# Side-chain swaps in an antibody Fv against a BetR-domain protein

The target is a bacterial protein containing a BetR transcription regulator N-terminal domain: MNTTLLKSQIILSNKRIPEIANELGISKSAFYRKLRGDSEFTRQEISKIINLLNLSVETAMAIFFNEKVSNKTLN

The starting Fv is: VH: QVQLVQSGAEVKKPGASVKVSCKAFGYTFTDYLIHWVRQAPGQGLEWVGWIAAESGKTNYAQKFQGRVTMTRDTSISTAYMELSRLRSDDTAVYYCARNSVADPRFDIWGQGTMVTVSS VL: DIQMTQSPSSVSASVGDRVTIACRASESLHNPINWYQQRPGKAPQLLIYATSKLASGVPSRFSGSGSGTDFTLTINSLQPEDFATYYCQQDDYGTITFGGGTKLEIK

Computed backbone of the complex, before any changes:
Amino acid sequence: MNTTLLKSQIILSNKRIPEIANELGISKSAFYRKLRGDSEFTRQEISKIINLLNLSVETAMAIFFNEKVSNKTLN
Amino acid sequence: QVQLVQSGAEVKKPGASVKVSCKAFGYTFTDYLIHWVRQAPGQGLEWVGWIAAESGKTNYAQKFQGRVTMTRDTSISTAYMELSRLRSDDTAVYYCARNSVADPRFDIWGQGTMVTVSS
Amino acid sequence: DIQMTQSPSSVSASVGDRVTIACRASESLHNPINWYQQRPGKAPQLLIYATSKLASGVPSRFSGSGSGTDFTLTINSLQPEDFATYYCQQDDYGTITFGGGTKLEIK
Repeated sequence: MNTTLLKSQIILSNKRIPEIANELGISKSAFYRKLRGDSEFTRQEISKIINLLNLSVETAMAIFFNEKVSNKTLN
Repeated sequence: QVQLVQSGAEVKKPGASVKVSCKAFGYTFTDYLIHWVRQAPGQGLEWVGWIAAESGKTNYAQKFQGRVTMTRDTSISTAYMELSRLRSDDTAVYYCARNSVADPRFDIWGQGTMVTVSS
Repeated sequence: DIQMTQSPSSVSASVGDRVTIACRASESLHNPINWYQQRPGKAPQLLIYATSKLASGVPSRFSGSGSGTDFTLTINSLQPEDFATYYCQQDDYGTITFGGGTKLEIK
């Protein structure tokens, strides 16, 4: 998982961490562990993240399947 | 010489609006966020919000939601913060500062813009 | 939102003293914190980032440490230019909170 790219998409979504965790049906602590890579997101959680953050297919592939993507905001 | 240069001091009456500008020099404006931070006289720093220079997306602190509007003009590398329905406790120095999502820290600050709200 | 509580609010110290400034978060942080120095009449300047890394040009007498809820800034052997106000800052994925500040004054 590309955690740097996921972090950037969360920031740019302007959603608060408690809001995202609540939409996934998990605790804030569980969400932070998954963001660090200490545990993995489930397929269902990944699907919800894609919808919540309005990720393109290209961006979702880059985050969750480690594909390269152009991202000017991360420079 | 990376820098942020802000517009000059403003004096406003309660109920008015103010628009402060922040012009970027020496870096690619669209690669960064511009944050706005204010400081009332003798008080601490208070985060107002940010704008993403490339997309124009914004994130406002809860306290300012509904009163603040942040915009930018990429053709002149300038960010703006407008605060409406001013009251005396909005009297502060308003700073802009740049931040990148990949490297989150305020490494460059504008000189500050004093906004005074008095009857 | 996460609250940052700084202590003390002010401290009076002499050149050559060691000073420690504390910053406490209302909940355990998952991202590192930053520290800023503000001299009277000036904009804040980045002092420490990633909890413990010195910004460019910052002397080695400054150090930062901490994790979870408790963070410290330490100044070893105070110099005259160190008399300023210091702020801690957390960043929760784009949501920013500053500490209330600590004013360091000459005794």

Numbering is sequential along each chain rather than following an antibody scheme. Antibody residues are marked VH or VL; unmarked residues belong to the target.

The site combines helical surfaces with a loop carrying Asn14 and Arg16. VL Tyr93 lies against Lys7, Ile10, Ile17, Tyr32 and Leu35, while VH Trp50 and VH Val101 cover Ile11. VH residues 58 to 60 hydrogen-bond to the loop, and VL Glu27 pairs with Lys28.

All structures and outcomes here are model predictions, untested by experiment. Each mutant is compared with the parent sequence, meaning the best design so far.

## VH alanine 52 to leucine, VL histidine 30 to alanine

VH Ala52 grazes Leu12, while VL His30 rests on Tyr32 and hydrogen-bonds to Arg36. The modelled interface improves, and both swaps are kept. VH Leu52 packs against Leu12, and VL Ala30 meets Tyr32 and Arg36. Extra hydrophobic contact may outweigh the lost hydrogen bond, though neither swap is isolated.

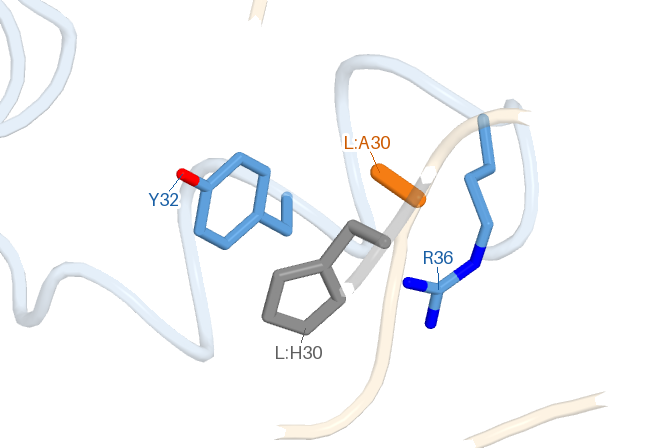
VL histidine 30 to alanine beside Tyr32 and Arg36, with the old side chain gray, the new orange and target residues blue. The close-ups each come from a single predicted structure, whose polar contacts are dashed; the text follows the consensus of the predictions, so the two can differ.

## VL glutamate 27 to aspartate, VL aspartate 91 to lysine

VL Glu27 forms a salt bridge with Lys28, and VL Asp91 just reaches Lys7. This mutant underperforms badly in silico, with no reliable placement on the target. A shortened acid may miss Lys28, and the added lysine may repel Lys7.

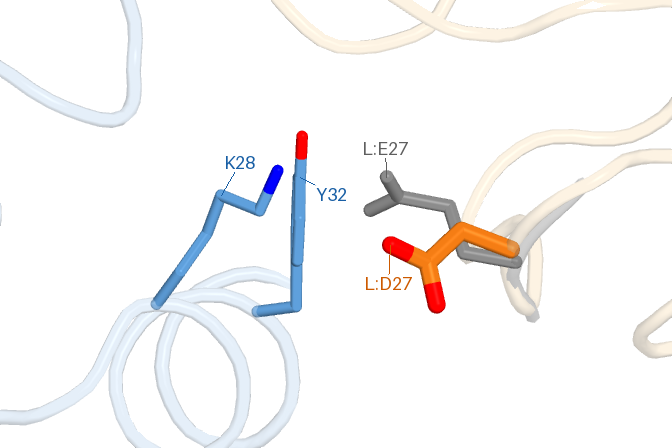
VL glutamate 27 to aspartate, overlaid on the parent's pose near Lys28 and Tyr32.

## VH proline 104 to methionine, VL alanine 30 to histidine

VH Pro104 brushes Lys7; VL Ala30 contacts Tyr32 and Arg36. The modelled interface deteriorates sharply, leaving the binding geometry uncertain. Since the starting design accommodates this histidine, losing proline's restraint on CDR-H3 is the likelier cause.

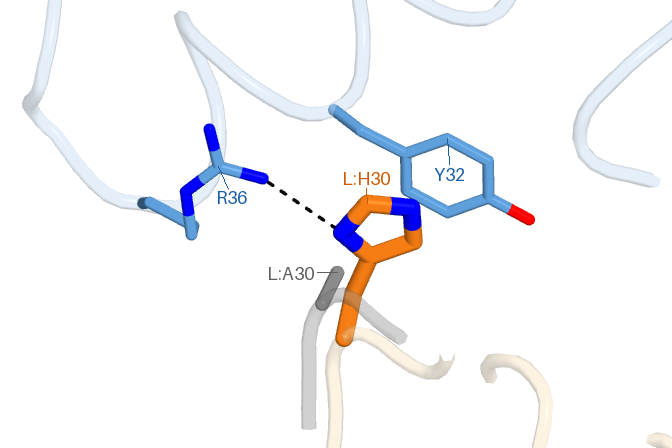
VL alanine 30 to histidine near Tyr32 and Arg36.

## VH tryptophan 50 to valine, VL asparagine 31 to tyrosine

VH Trp50 covers Ile11, while VL Asn31 skims Lys7. The pair underperforms in silico. VL Tyr31 reaches Thr3, Lys7 and Leu35, but the Fv shifts, costing VH Thr58 its bond to Asn14 and VH Val101 its contacts with Ser8 and Ile11. Valine is probably too small to replace the indole.

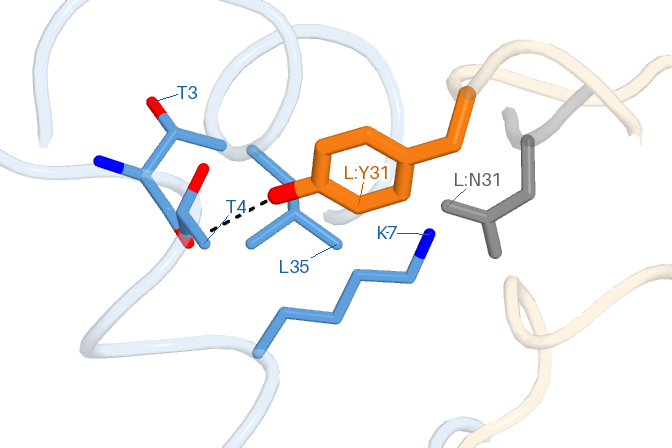
VL asparagine 31 to tyrosine among Thr3, Thr4, Lys7 and Leu35.

## VH valine 101 to isoleucine, VL asparagine 31 to glutamate

VH Val101 contacts Ser8, Ile11 and Leu12; VL Asn31 hardly meets Lys7. The modelled interface holds level, so the parent sequence stays. VL Glu31 gains a salt bridge to Lys7 while VH Ile101 retains only Ser8, changes that may cancel.

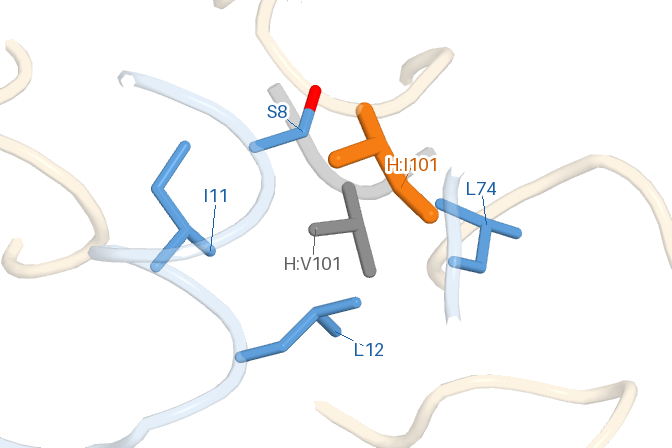
VH valine 101 to isoleucine near Ser8, Ile11, Leu12 and Leu74.

## VL aspartate 92 to glycine, VL glycine 94 to tyrosine

VL Asp92 hydrogen-bonds to Tyr32, and VL Gly94 lightly touches Ile11. In silico, the mutant underperforms severely and yields no dependable complex. Both swaps flank VL Tyr93 and could distort the loop presenting it.

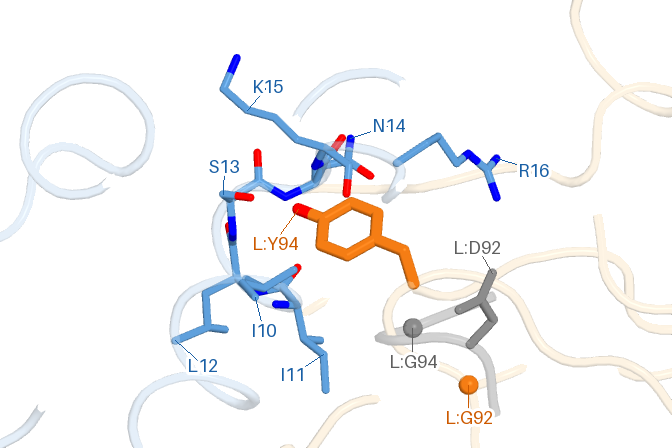
VL aspartate 92 to glycine and glycine 94 to tyrosine, overlaid on the parent's pose beside Ile10 through Arg16.

## VL asparagine 31 to glutamine

VL Asn31 makes marginal contact with Lys7. The modelled interface fares about the same, and the swap is not kept. The longer amide packs against Lys7 and hydrogen-bonds to it, but ordering a flexible side chain may offset that gain.

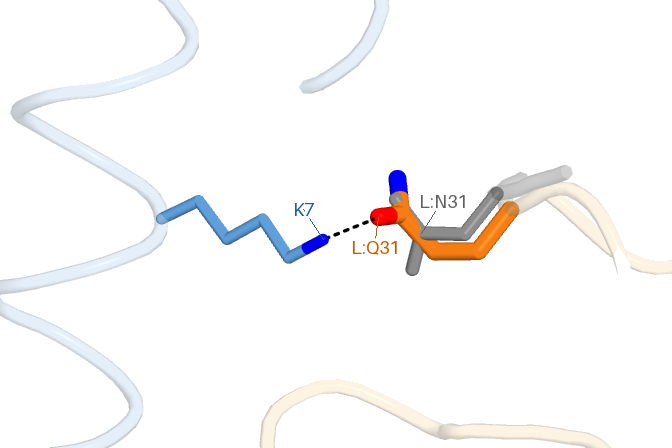
VL asparagine 31 to glutamine beside Lys7.

## VL asparagine 31 to glycine

Here again VL Asn31 only grazes Lys7. The modelled interface deteriorates. Glycine makes no consistent target contact, and its backbone freedom may loosen CDR-L1.

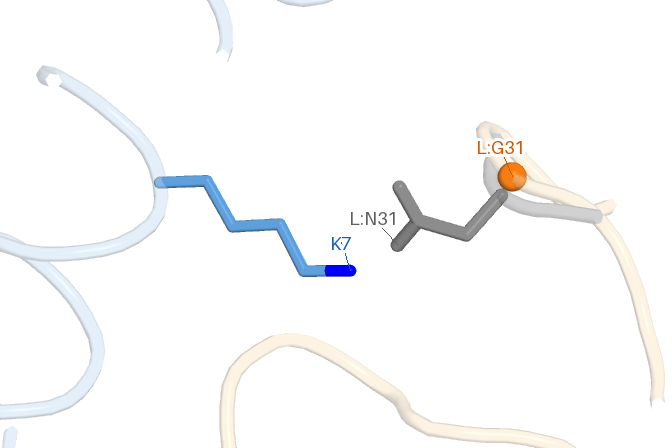
VL asparagine 31 to glycine beside Lys7.

## VH alanine 102 to glutamate

VH Ala102 sits against Lys7 and Ser8. The mutant underperforms by a wide margin in silico, and no trustworthy pose emerges. Despite the nearby lysine, a carboxylate may be hard to accommodate so close to the helix.

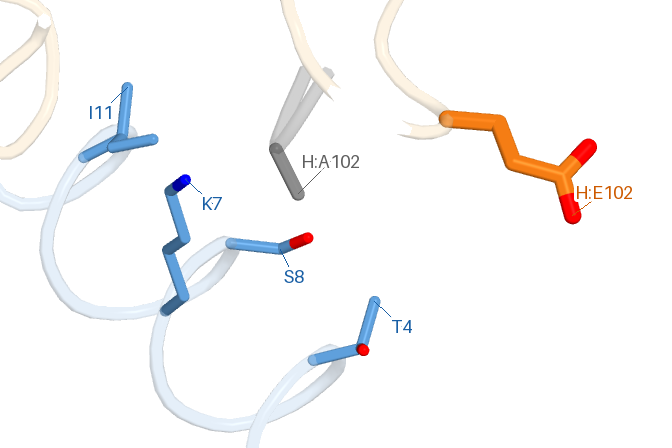
VH alanine 102 to glutamate, overlaid on the parent's pose near Thr4, Lys7, Ser8 and Ile11.

## VH serine 100 to leucine, VL threonine 95 to tyrosine

VH Ser100 has no persistent target contact; VL Thr95 hydrogen-bonds to Arg16. The modelled interface improves greatly, and both swaps enter the parent sequence.

VL Tyr95 lies against Arg16 and hydrogen-bonds to the Asn14 backbone, a combination suited to a flat ring tipped with a hydroxyl. VH Trp50 also gains Leu12, and VL Asp1 forms a salt bridge with Arg16. VH Leu100 finds no stable partner here, so the contacts point toward the tyrosine, although the swaps are not tested separately.

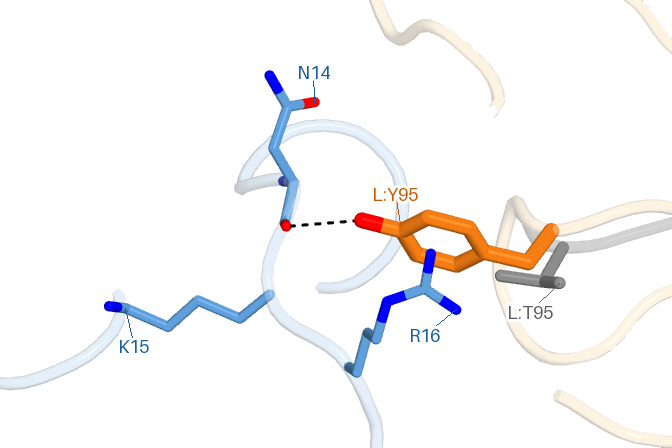
VL threonine 95 to tyrosine beside Asn14, Lys15 and Arg16.

## VH tryptophan 50 to tyrosine, VL alanine 30 to methionine

VH Trp50 spans Ile11 and Leu12, and VL Ala30 touches Tyr32. The modelled interface deteriorates markedly. VH Tyr50 hydrogen-bonds to Asn14 and the Ile11 backbone but gives up Leu12, while VL Met30 adds no partner. Polar bonds may be poor compensation for the indole's broad surface, though methionine's bulk could also contribute.

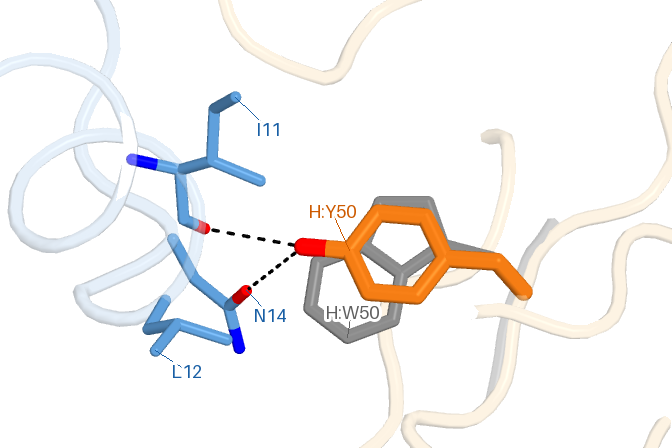
VH tryptophan 50 to tyrosine near Ile11, Leu12 and Asn14.

## VH asparagine 99 to serine

VH Asn99, in CDR-H3, makes no lasting target contact. This mutant outperforms in silico and becomes the parent sequence. Serine does not engage the target either, but Lys7 gains a hydrogen bond with the VH Ala102 backbone and a salt bridge with VL Asp91, while VH Leu52 eases off Leu12. The smaller residue probably acts indirectly, letting the loop settle around Lys7.

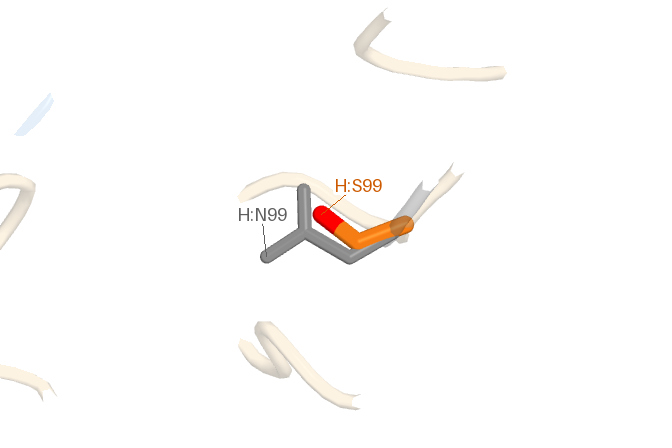
VH asparagine 99 to serine, with no target residue near enough to draw.

## VH asparagine 59 to leucine, VH leucine 100 to glutamine

VH Asn59 contacts Asn14, and VH Leu100 now reaches Asn75. In silico the result is a tie, leaving the parent sequence unchanged. VH Leu59 still meets Asn14, VH Gln100 loses Asn75, and VH Lys57 gains a hydrogen bond to Asn14. Both positions seem to allow some variation in polarity.

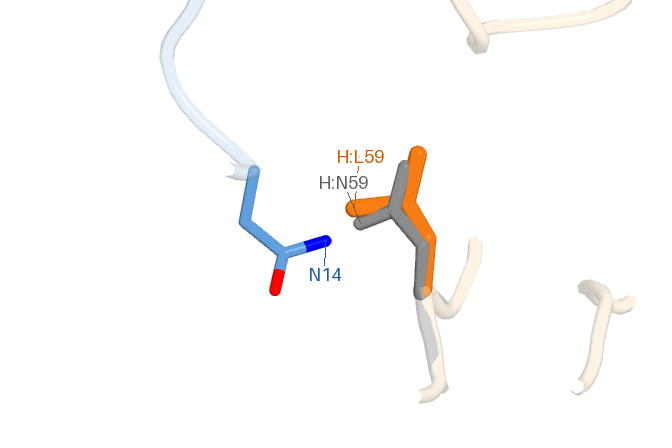
VH asparagine 59 to leucine beside Asn14.

## VH alanine 102 to lysine, VL alanine 30 to valine

VH Ala102 holds Lys7 through packing and a backbone hydrogen bond; VL Ala30 rests on Tyr32. The mutant underperforms in silico. VH Lys102 keeps the bond but packs against Thr4 instead, and VL Val30 adds Arg36. Bulk and positive charge beside Lys7 are plausible liabilities, though valine cannot be ruled out.

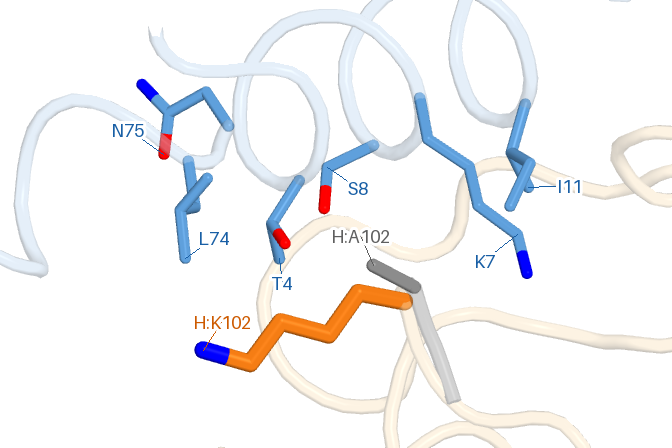
VH alanine 102 to lysine near Thr4, Lys7, Ser8 and Ile11.

## VH asparagine 59 to tryptophan, VL tyrosine 93 to histidine

VH Asn59 touches Asn14, while VL Tyr93 nestles among Lys7, Ile10, Ile17, Tyr32 and Leu35. The modelled interface deteriorates steeply. VH Trp59 adds Arg16, but VL His93 keeps only Ile17 and Tyr32. Lys7 loses its bonds to VH Ala102 and VL Asp91, and Tyr32 its bond to VL Asp92. The smaller, more polar ring probably underfills this largely hydrophobic patch.

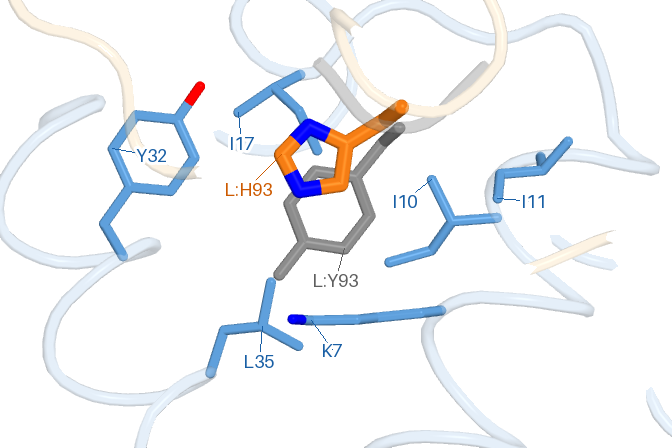
VL tyrosine 93 to histidine among Lys7, Ile10, Ile17, Tyr32 and Leu35.

## VL glycine 94 to tyrosine

VL Gly94 only brushes Ile11. The swap underperforms heavily in silico. The new ring scarcely reaches Ile11 and Lys15, while VH Trp50 loses Leu12, VL Asn31 its hydrogen bond to Lys7, and VL Tyr95 its bond to Asn14. Glycine likely permits a loop shape that tyrosine disrupts, which could also explain the earlier double mutant containing this swap.

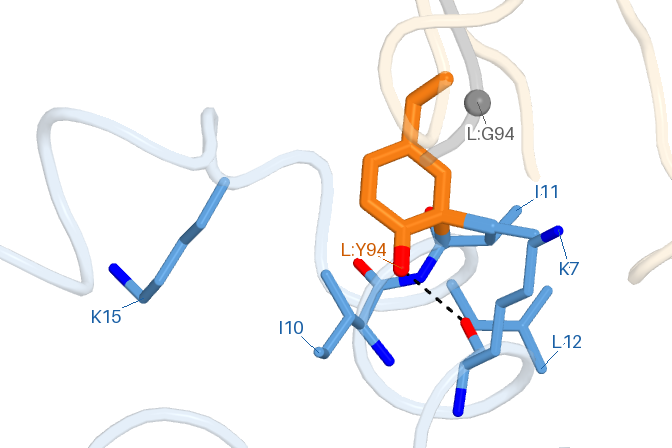
VL glycine 94 to tyrosine near Lys7, Ile11, Leu12 and Lys15.

## VH valine 101 to isoleucine, VL alanine 30 to glycine

VH Val101 covers Ser8, Ile11 and Leu12, and VL Ala30 meets Tyr32. The mutant roughly matches the parent sequence in silico and is not carried forward. VH Ile101 keeps the same partners, while VL Gly30 only skims Tyr32 and Arg36, suggesting that alanine's methyl contributes little.

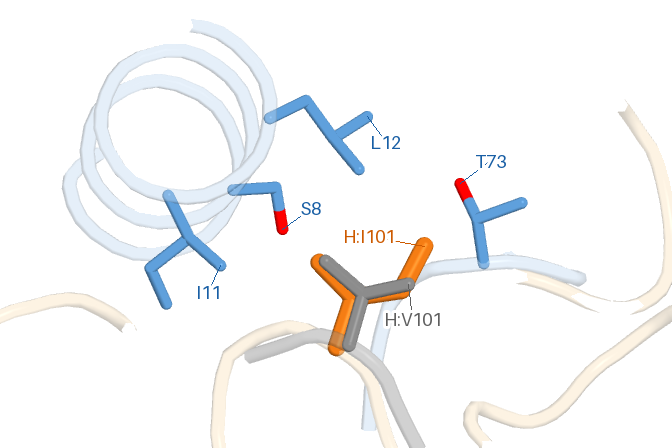
VH valine 101 to isoleucine near Ser8, Ile11, Leu12 and Thr73.

## VH leucine 52 to isoleucine, VL tyrosine 95 to histidine

VH Leu52 grazes Leu12; VL Tyr95 engages Arg16 and the Asn14 backbone. The modelled interface deteriorates. VH Ile52 remains marginal, and VL His95 keeps Arg16 without the hydrogen bond, probably for lack of reach. VH Trp50 also loses Leu12, and VH Asn59 loses Asn14.

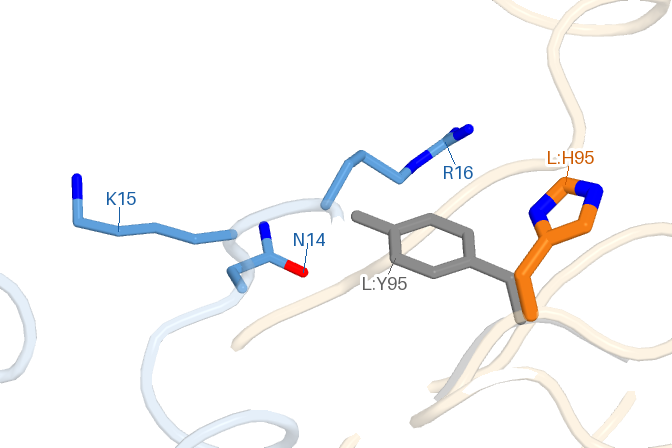
VL tyrosine 95 to histidine beside Asn14, Lys15 and Arg16.

## The best design and what the predictions favor

The best design carries VH Leu52, VH Ser99, VH Leu100, VL Ala30 and VL Tyr95. It far outperforms the start in silico, and its interface is confidently predicted.

Its sequence is: VH: QVQLVQSGAEVKKPGASVKVSCKAFGYTFTDYLIHWVRQAPGQGLEWVGWILAESGKTNYAQKFQGRVTMTRDTSISTAYMELSRLRSDDTAVYYCARSLVADPRFDIWGQGTMVTVSS VL: DIQMTQSPSSVSASVGDRVTIACRASESLANPINWYQQRPGKAPQLLIYATSKLASGVPSRFSGSGSGTDFTLTINSLQPEDFATYYCQQDDYGYITFGGGTKLEIK

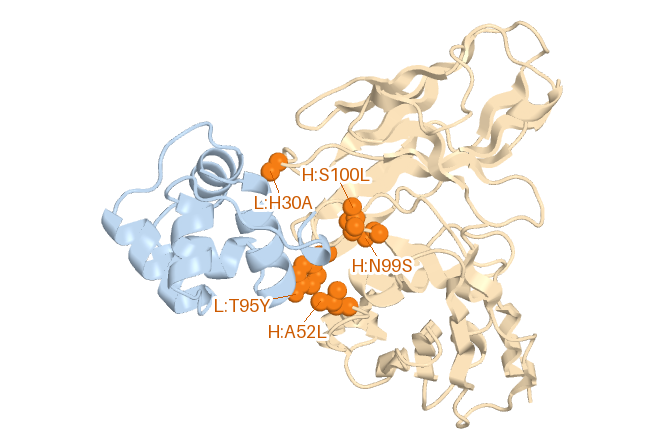
The final complex, with the target pale blue, the Fv pale orange and side chains differing from the start as orange spheres.

The predictions favor large aromatics at the heart of the interface: VH Trp50 over Ile11 and Leu12, VL Tyr93 against the patch around Ile10 and Leu35, and VL Tyr95 spanning Arg16 and the Asn14 backbone. VH 101 suits a branched hydrophobic residue. Around these, acidic VL Asp1, VL Glu27 and VL Asp91 complement Arg16, Lys28 and Lys7 respectively, while VL Asp92 hydrogen-bonds to Tyr32.

The models also prefer small residues that appear to shape the loops, namely VH Ser99, VH Ala102 and VL Gly94, and a polar side chain over glycine at VL 31. They disfavor long charged residues at VH 102, tyrosine at VL 94, and mutants that shrink the central aromatics. On less direct evidence from paired swaps, they also argue against replacing VH Pro104 or reversing the charge at VL 91.